Side-chain swaps in an antibody Fv modelled against a Pedobacter acyl carrier protein

The target is an acyl carrier protein from Pedobacter, possibly a single domain of it.

Target sequence: MNINQSEVLQIIATALECEPASLNLDSALGQHYNWDSFGHLSIMVALENKYNIEISEENIVKLQSVNDILNFISSQ

Starting Fv, numbered sequentially along each chain: VH: QVQLQQSGDDLVKPGASVKLSCKASGYTRDWKFLDWIKQRPGQGLEWIGRILPKKNYAYYNEIFKGKATLTVDISSSTAYIQLSSLSSEDSAVYFCARLASRPGDKSYWGQGTSVTVSS VL: DIQMTQSPASLSASVGETVTITCRTSGDILSELAWYQQKQGKSPQLLVYNANKLADGVPSRFSGSGSVTQYTLKISSLQPEDFGNYYCQHLGILYVTFGGGTKVEIK

Here is the predicted structure of the unmutated complex.
């Protein structure tokens, strides 16, 4: 699902309150300056709103990087 | 300017239920969560659970599942905790709080509501 | 699920002394640890967030340090108004954990 990559990056950037250009595929929880626990919860809320991805302990653990999120969305 | 105002203290009978409120004033639109904390007399802080206001989803400390129910009314900016099947173990001060999570964040705590369970 | 062990449970110290309070966690909490002070009958007040960031209006004699699984609150030159209870707190993604607390008594 190629058309959604920039959309997903923008959703993540908005949730983290950061510039989209500061993100790359390896950006992750604890490895990006605004990607802390609050930022991660904000991302999960945004992903539920846009893609109906459940906010669960499993998904919070599974979806910890930009690459993880993109792969999960493309596999749906 | 953000303030959490909690409902007044309660004296309740064993076996009853009580519903406590926490009204938020100021800019709470962007808050992702609100927490409830229990403190028994002379004891420490015990996290009860967290609610995500826009989703009305609640996540609980395992020991409070079945005891506490967290809800929120978005239109009135008021969060609620309902405590069921009250016993003397439930006599405590209950705080609602927006805990600091980011640089420049402030911690906001309600004044606490005292619940006393007596026969 | 993060477990937190706060020590000591209580301490007694004289005005002017330096005291330390330690919080250990069962896993890496990415320095997302806060310290609170609570006076009797009052709501907790934030002292330190993100392990080492002093909250606005908090005296500089308070400092936080540590990382990964071990964190310390230091109170240098203890003052009479510093007695009370102190709690560490981890703000997780969905869950919150408090340390057991430390009662600081002034001799």
């Amino acid at each position: 699902m190629n058309i959604n990559q920039s959309e997903v990056l923008q959703i993540i950037a908005t949730a983290l309150e950061c510039e989209p250009a500061s993100l790359n595929l390896d950006s992750a929880l604890g490895q990006h300056y605004n990607w802390d626990s609050f930022g991660h919860l904000s991302i999960m809320v945004a992903l539920e709103n846009k893609y109906n991805i459940e906010i669960s302990e499993e998904n919070i653990v599974k979806l910890q990087s930009v690459n993880d999120i993109l792969n999960f969305i493309s596999s749906q | 300017q953000v303030q959490l105002q909690q409902s007044g203290d309660d004296l309740v009978k064993p076996g009853a239920s009580v519903k406590l409120s926490c009204k938020a004033s100021g800019y709470t639109r962007d808050w992702k969560f609100l927490d409830w904390i229990k403190q028994r007399p002379g004891q420490g802080l015990e996290w009860i659970g967290r609610i995500l206001p826009k989703k009305n989803y609640a996540y609980y400390n395992e020991i409070f599942k079945g005891k506490a129910t967290l809800t929120v009314d978005i239109s009135s900016s008021t969060a609620y905790i309902q405590l069921s099947s009250l016993s003397s173990e439930d006599s405590a001060v209950y705080f609602c709080a927006r805990l600091a999570s980011r640089p420049g964040d402030k911690s906001y705590w309600g004044q606490g509501t005292s619940v006393t369970v007596s026969s | 699920d993060i477990q937190m062990t706060q020590s000591p449970a209580s301490l007694s110290a004289s005005v002017g002394e330096t005291v330390t309070i330690t919080c250990r966690t069962s896993g890496d909490i990415l320095s997302e640890l806060a310290w609170y002070q609570q006076k009797q009958g009052k709501s907790p007040q934030l002292l330190v967030y993100n392990a080492n960031k002093l909250a606005d209006g908090v005296p500089s004699r308070f400092s936080g340090s540590g990382s990964v699984t071990q964190y310390t609150l230091k109170i240098s030159s203890l003052q009479p108004e510093d007695f009370g209870n102190y709690y560490c707190q981890h703000l997780g993604i969905l869950y919150v954990t408090f340390g057991g607390g430390t009662k600081v008594e002034i001799k």

All structures and changes in binding described here are computational predictions, not laboratory measurements.

Trial 1 makes the swap VL L91D in the starting design, which serves as the first reference, and the variant ranks worse. VL Leu91, in CDR-L3, only grazes target Ser37. With aspartate there, the complex cannot be modelled reliably, so the new contacts are unknown. A negative charge may be unwelcome so near target Asp36, but this is conjecture, and the leucine stays.

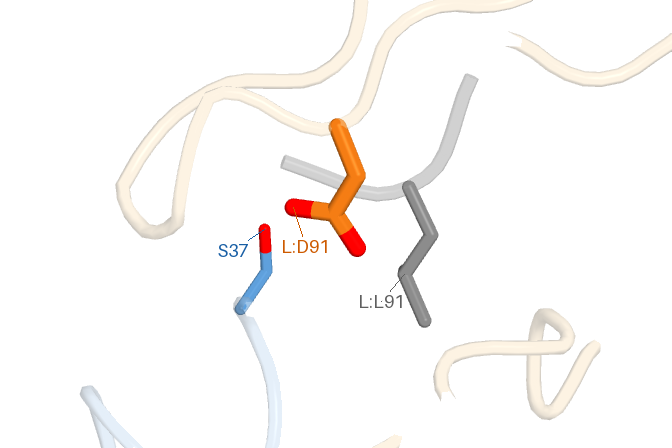
VL L91D beside target Ser37, with the old side chain in gray, the new one in orange and the target in blue. Dashes in these pictures mark polar contacts in a single prediction; the discussion ignores those that don't recur across predictions.

In trial 2, VH K55L is predicted to bind far worse. VH Lys55, in CDR-H2, forms a salt bridge with target Glu48 and a hydrogen bond to Asn49, neighbours on one helix. A leucine side chain can make neither, and the variant yields no trustworthy binding geometry. The lysine's charged tip is therefore likely to be an anchor.

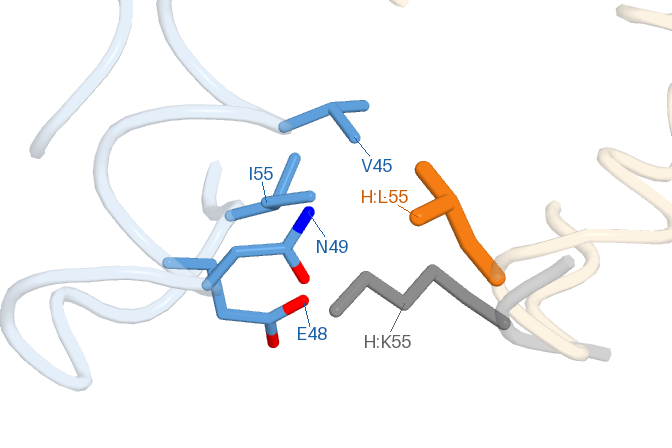
VH K55L laid onto the earlier design's pose, with target Val45, Glu48, Asn49 and Ile55.

Trial 3 combines VH L99F/VL I93V, and the modelled interaction gets stronger. VH Leu99, in CDR-H3, has no persistent contact with the target, whereas phenylalanine just reaches target Phe38. In CDR-L3, VL Ile93 lies against target Ser37, His40, Leu41 and Ile60. The shorter valine keeps His40 and Ile60, adds Leu29 and hydrogen-bonds to Ser37 through its backbone.

CDR-H2 shifts as well. VH Arg50 meets target Leu41, VH Lys55 meets Ile55, and VH Tyr57 leaves Glu48 to hydrogen-bond with the backbone of Glu57. The Fv may be seating itself more closely, although neither swap can be credited alone. Both are carried forward in the new reference.

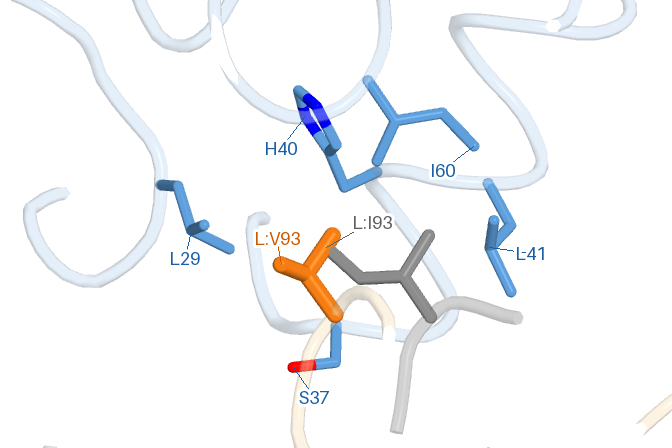
VL I93V among target Leu29, Ser37, His40, Leu41 and Ile60.

With VH R102S, trial 4 ranks far worse. In the reference, VH Arg102 of CDR-H3 only brushes target Leu16, Glu17 and Asn34, and the serine variant has no dependable placement on the target. Such light contacts do not explain so large a change. The arginine does form a salt bridge with target Asp36 in the starting design, so a long, positive side chain may suit this acidic region even without a fixed partner.

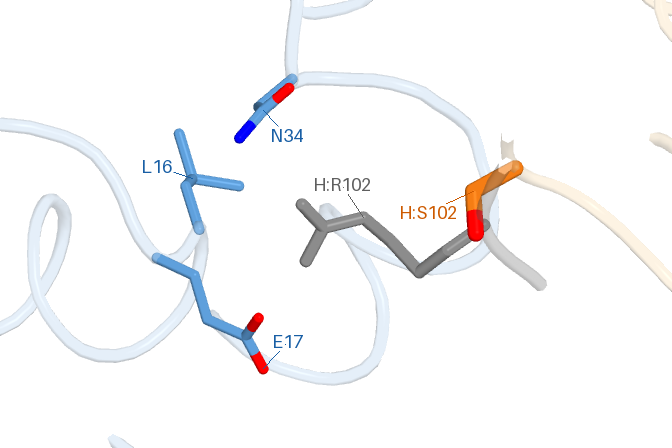
VH R102S laid onto the earlier design's pose, with target Leu16, Glu17 and Asn34.

For trial 5, VH Y57R/VL L94R, the predicted effect is negative. VH Tyr57 rests against target Ile55 and Ser56 and bonds to the Glu57 backbone, and arginine exchanges all of this for a salt bridge with Glu48. VL Leu94, in CDR-L3, touches target Glu57, Ile60 and Val61. Arginine there forms a salt bridge with Glu57 but lets go of Ile60.

Nearby, VH Lys55 loses its close fit against target Glu48 and Ile55, while VH Leu52 and VH Tyr59 replace VH Arg50 at Leu41. The added ion pairs appear not to repay the lost nonpolar contact, and the reference is unchanged.

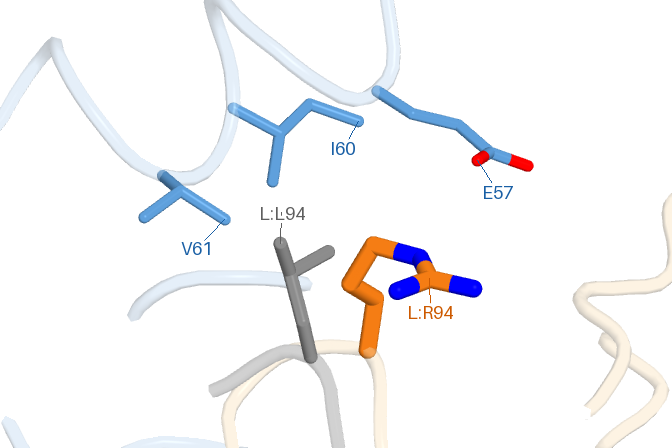
VL L94R with target Glu57, Ile60 and Val61.

Trial 6 tests VH Y57F, which is predicted to bind better. Removing the hydroxyl ends the hydrogen bond to the backbone of target Glu57, but the ring stays against Ile55 and Ser56 and now also reaches Ile60. Elsewhere, VL Leu30 gains target Gly30, VL Val93 settles against Ser37, and VL Leu94 loses Val61. A plain aromatic ring seems to suit the patch formed by the two target isoleucines better than one with a polar tip. This variant becomes the reference.

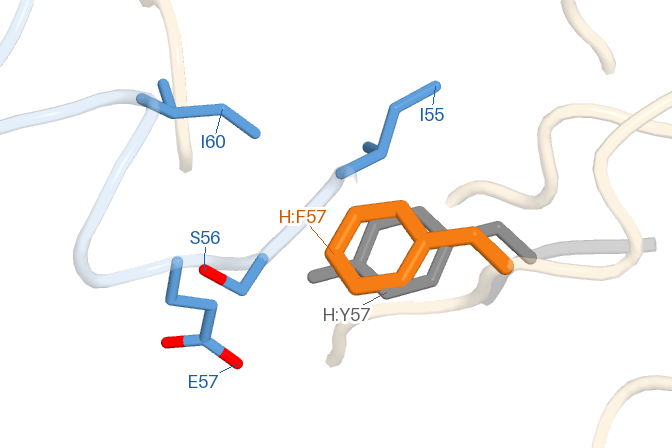
VH Y57F with target Ile55, Ser56, Glu57 and Ile60.

Trial 7 applies VH K55L to this newer reference, and the modelled interaction gets much weaker. Here VH Lys55 lays its aliphatic stem along target Val45, Glu48 and Ile55, while its amine engages Glu48 and Asn49. Leucine preserves the contacts with Val45 and Ile55 but loses both polar partners, and VL Leu30 comes away from target Gly30. Because the nonpolar contacts at this position survive, the salt bridge and hydrogen bond are the probable source of the lysine's value.

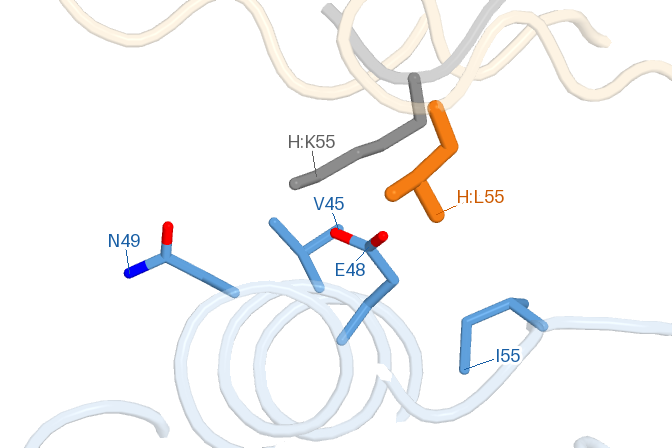
VH K55L with target Val45, Glu48, Asn49 and Ile55.

The pair in trial 8, VH F33Y/VL L91E, ranks worse. Tyrosine at VH position 33, in CDR-H1, covers target Phe38 and Leu41 as phenylalanine does, and glutamate at VL position 91 keeps the leucine's backbone hydrogen bond to target Ser37. The changes lie elsewhere. VH Arg50, Lys55 and Phe57 lose target Leu41, Val45 and Ile60, respectively, while VH Lys32, VH Leu52 and VL Gly92 gain contacts. Either the hydroxyl or the acid could be unsettling a largely nonpolar area, and neither swap is kept.

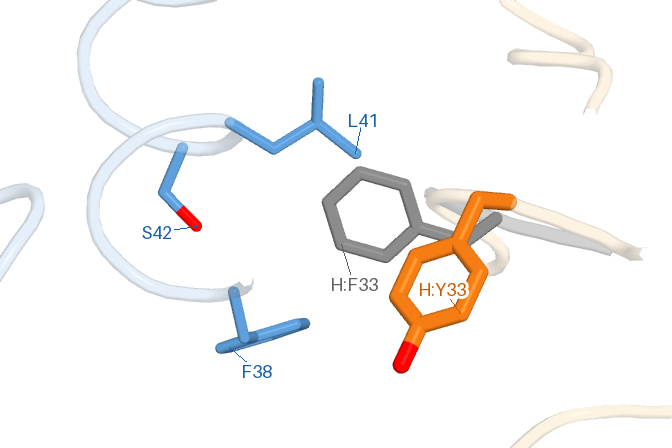
VH F33Y with target Phe38, Leu41 and Ser42.

Trial 9 introduces VH P103R, and the predicted effect is positive. Neither proline nor arginine at this CDR-H3 position holds a lasting contact with the target, and the only gain is between VL Val93 and target Leu41. The contacts thus say little about the cause. Removing proline may free the loop, or the added positive charge may complement the acidic target from a distance. The swap joins the reference.

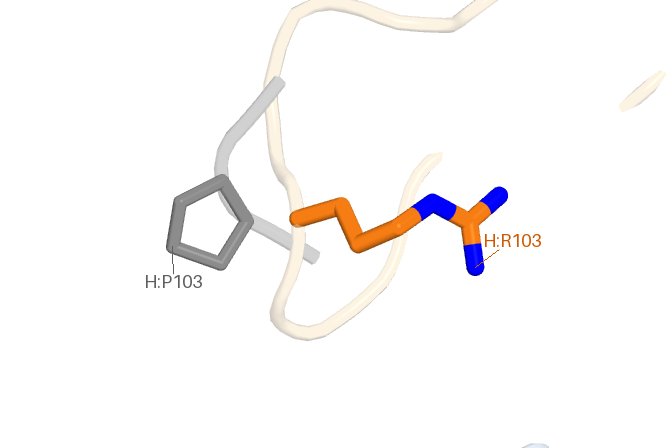
VH P103R, with no target residue close enough to be drawn.

In trial 10, VH K55I/VH R102H is predicted to bind far worse. Like leucine before it, isoleucine at VH position 55 retains target Val45 and Ile55 but gives up Glu48 and Asn49. VH Arg102 only skims target Asp36, whereas histidine sits against that residue, bonds to it through its own backbone and also hydrogen-bonds to the backbone of target Tyr33. These gains do not rescue the pair. Loss of the lysine could account for the result, so the effect of the histidine remains unresolved.

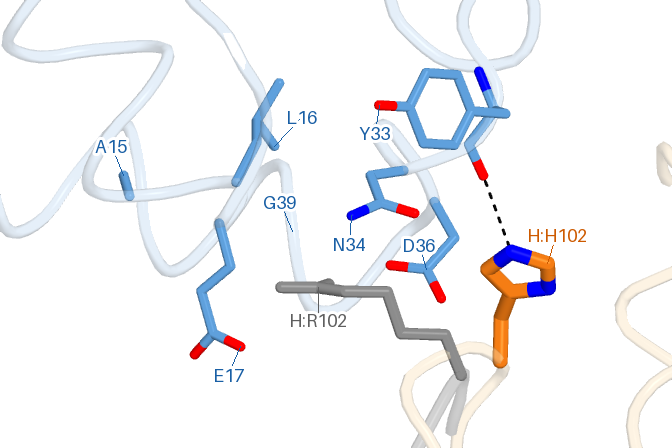
VH R102H with nearby target residues, including Glu17, Tyr33, Asn34 and Asp36.

The modelled interaction gets weaker in trial 11, with VH K54E/VL L91I. VH Lys54, in CDR-H2, has no regular partner, and glutamate there makes only a glancing contact with target Val45. VL Leu91 by now touches target Phe38 as well as bonding to Ser37, and isoleucine keeps only that backbone bond. VL Val93 also loses target Leu41, although VH Arg102, VH Arg103 and VL Leu94 pick up His32, Glu17 and Val61, respectively. Poorer cover of Phe38 and a charge reversal near target Glu48 are both plausible causes.

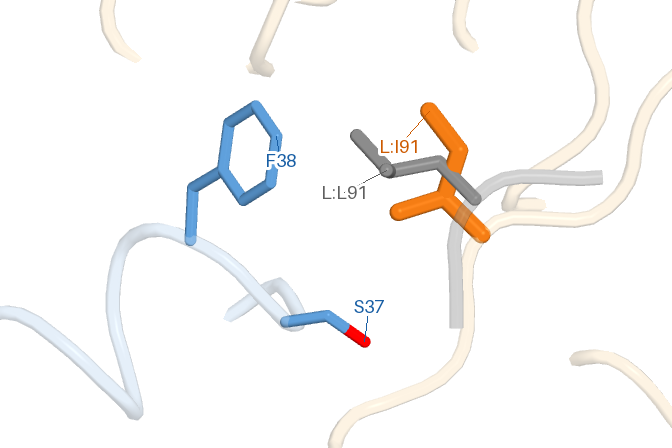
VL L91I with target Ser37 and Phe38.

Trial 12 places two swaps in CDR-L3, VL L91Y/VL L94V, and ranks far worse. Tyrosine keeps the backbone bond to target Ser37 but, despite its ring, misses Phe38. Valine, shorter than VL Leu94, holds target Glu57 but no longer reaches Ile60. VH Arg50 also loses Phe38. A new salt bridge from VH Lys65 to target Glu57 and a hydrogen bond from VH Arg103 to the Leu16 backbone do not compensate. As in trial 5, polar gains seem a poor trade for hydrophobic contact.

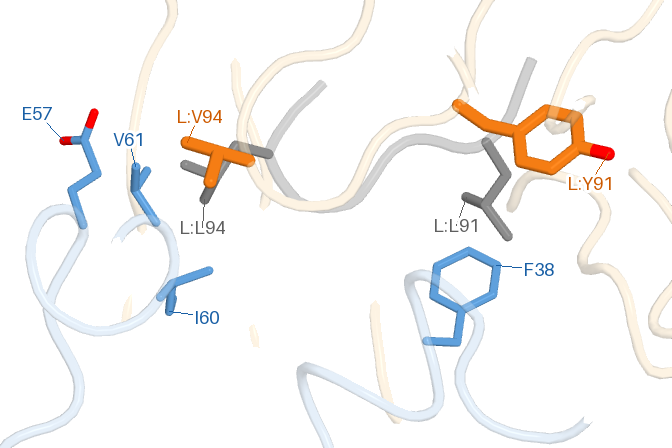
VL L91Y/VL L94V with target Phe38, Glu57, Ile60 and Val61.

VH F33I, in trial 13, leaves predicted binding about the same. Isoleucine meets target Phe38 and Leu41 just as phenylalanine does, and the only loss is the contact between VH Arg50 and Phe38. This position appears to need hydrophobic bulk more than aromaticity. With no clear gain, the reference keeps its phenylalanine.

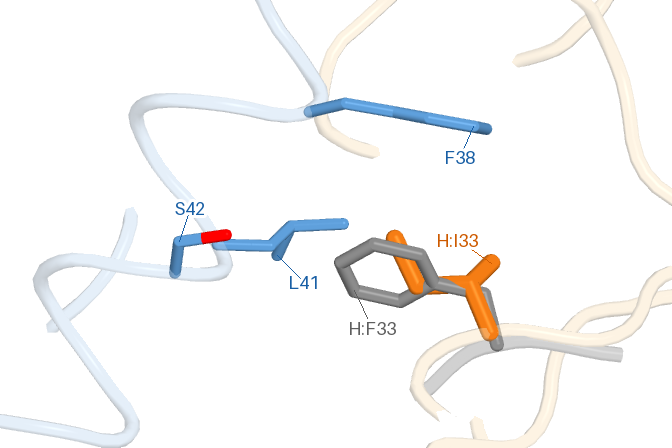
VH F33I with target Phe38, Leu41 and Ser42.

Trial 14, VH P53F, has a negative predicted effect. Neither residue at this CDR-H2 position stays in touch with the target, and the one contact lost is the distant one between VL Val93 and target Leu41. There is no direct explanation at the interface. The proline may help to shape the loop that presents VH Lys55 and Phe57.

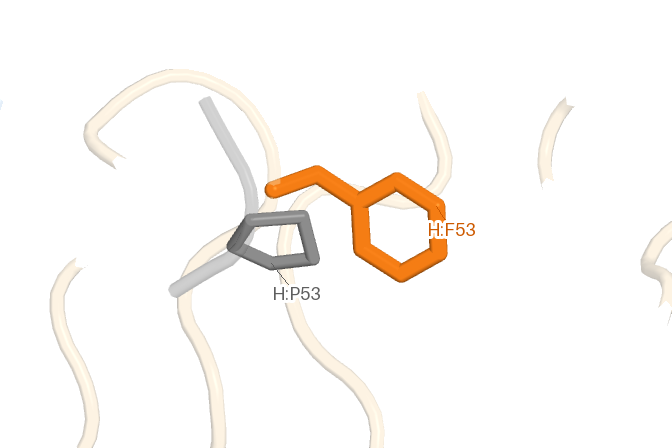
VH P53F, with no target residue near enough to be drawn.

In trial 15, VH R102P ranks worse. Proline sits more snugly against target Asp36 than arginine does, VL Leu94 regains target Val61, and VL Tyr95 hydrogen-bonds to Glu57. However, VH Phe57 loses target Ile60, and VL Val93 loses its close fit with Ser37 and Leu41. Every replacement tried for VH Arg102 removes a full positive charge and shortens the side chain, so either property may matter more than local fit.

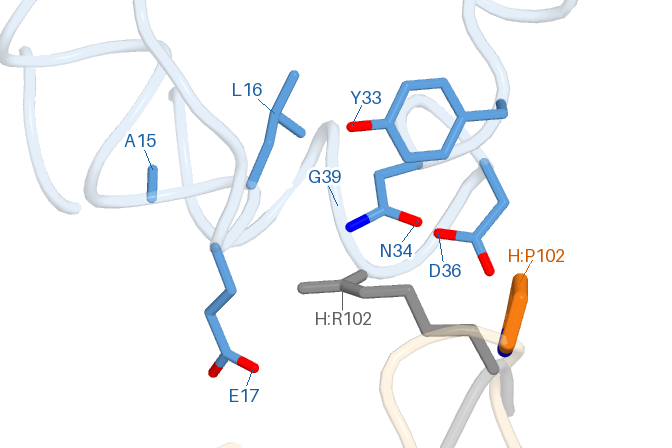
VH R102P with nearby target residues, including Glu17, Tyr33, Asn34 and Asp36.

Trial 16 pairs VH F33I/VH S101W and is predicted to bind worse. VH Ser101, in CDR-H3, lies against target Phe38, and tryptophan extends that contact to Ser37. Isoleucine at VH position 33 now touches Phe38 but not Leu41, while VH Arg50, VH Phe99 and VL Leu91 all lose Phe38. Since VH F33I alone is roughly neutral, the tryptophan is the likely cause, perhaps because its large ring crowds out the other residues around Phe38.

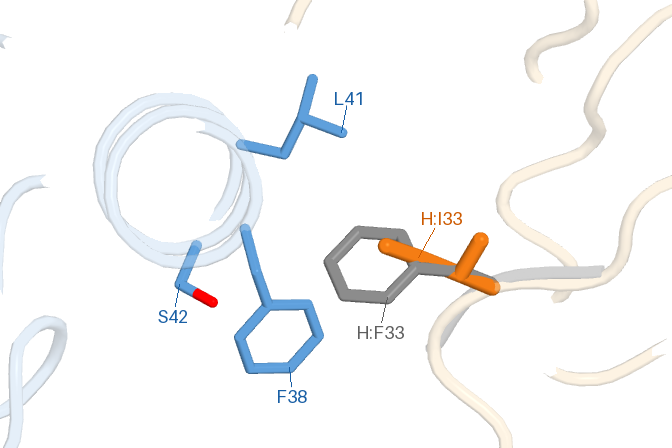
VH F33I with target Phe38, Leu41 and Ser42.

The best design overall is the reference set in trial 9. It carries VH Y57F/VH L99F/VH P103R/VL I93V, ranks far better than the start and has a confidently predicted interface.

Final Fv: VH: QVQLQQSGDDLVKPGASVKLSCKASGYTRDWKFLDWIKQRPGQGLEWIGRILPKKNFAYYNEIFKGKATLTVDISSSTAYIQLSSLSSEDSAVYFCARFASRRGDKSYWGQGTSVTVSS VL: DIQMTQSPASLSASVGETVTITCRTSGDILSELAWYQQKQGKSPQLLVYNANKLADGVPSRFSGSGSVTQYTLKISSLQPEDFGNYYCQHLGVLYVTFGGGTKVEIK

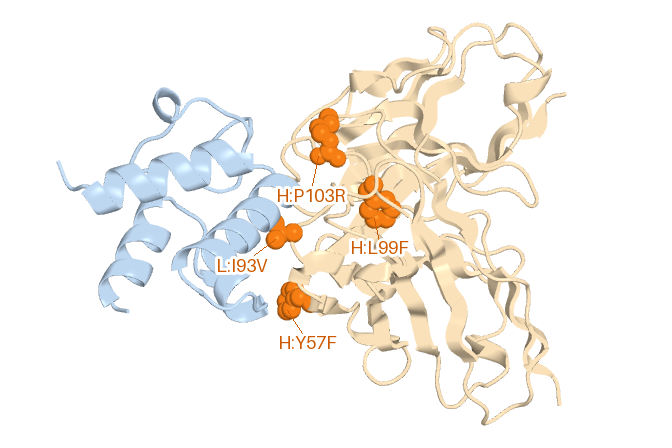
The whole final complex, with the target in pale blue, the Fv in pale orange and the side chains that differ from the start as orange spheres.

The predictions favor a binder that surrounds target Phe38 and Leu41 with several well-fitted side chains. VH Phe33 and Arg50 touch both, and VH Phe99, VH Ser101 and VL Leu91 close around Phe38. VH position 33 accepts phenylalanine or isoleucine, while VH position 101 seems best kept small. Target Ser37 takes hydrogen bonds from VL Glu32 and from the backbones of VL Leu91 and Val93, with the compact valine also fitting against Leu29, His40 and Leu41. The patch at target Ile55 and Ile60 favors nonpolar partners, here VH Phe57 and VL Leu94.

Positive charge is favored at particular sites: lysine at VH position 55 for target Glu48 and Asn49, and arginine at VH positions 102 and 103, for reasons the contacts leave open. The predictions argue against making VH position 55 purely hydrophobic, replacing VH Pro53 with a bulky ring, crowding target Phe38, or trading nonpolar contacts for extra salt bridges. They also favor retaining VL Leu91, since every variant that changes it ranks worse, although only the aspartate is tested alone.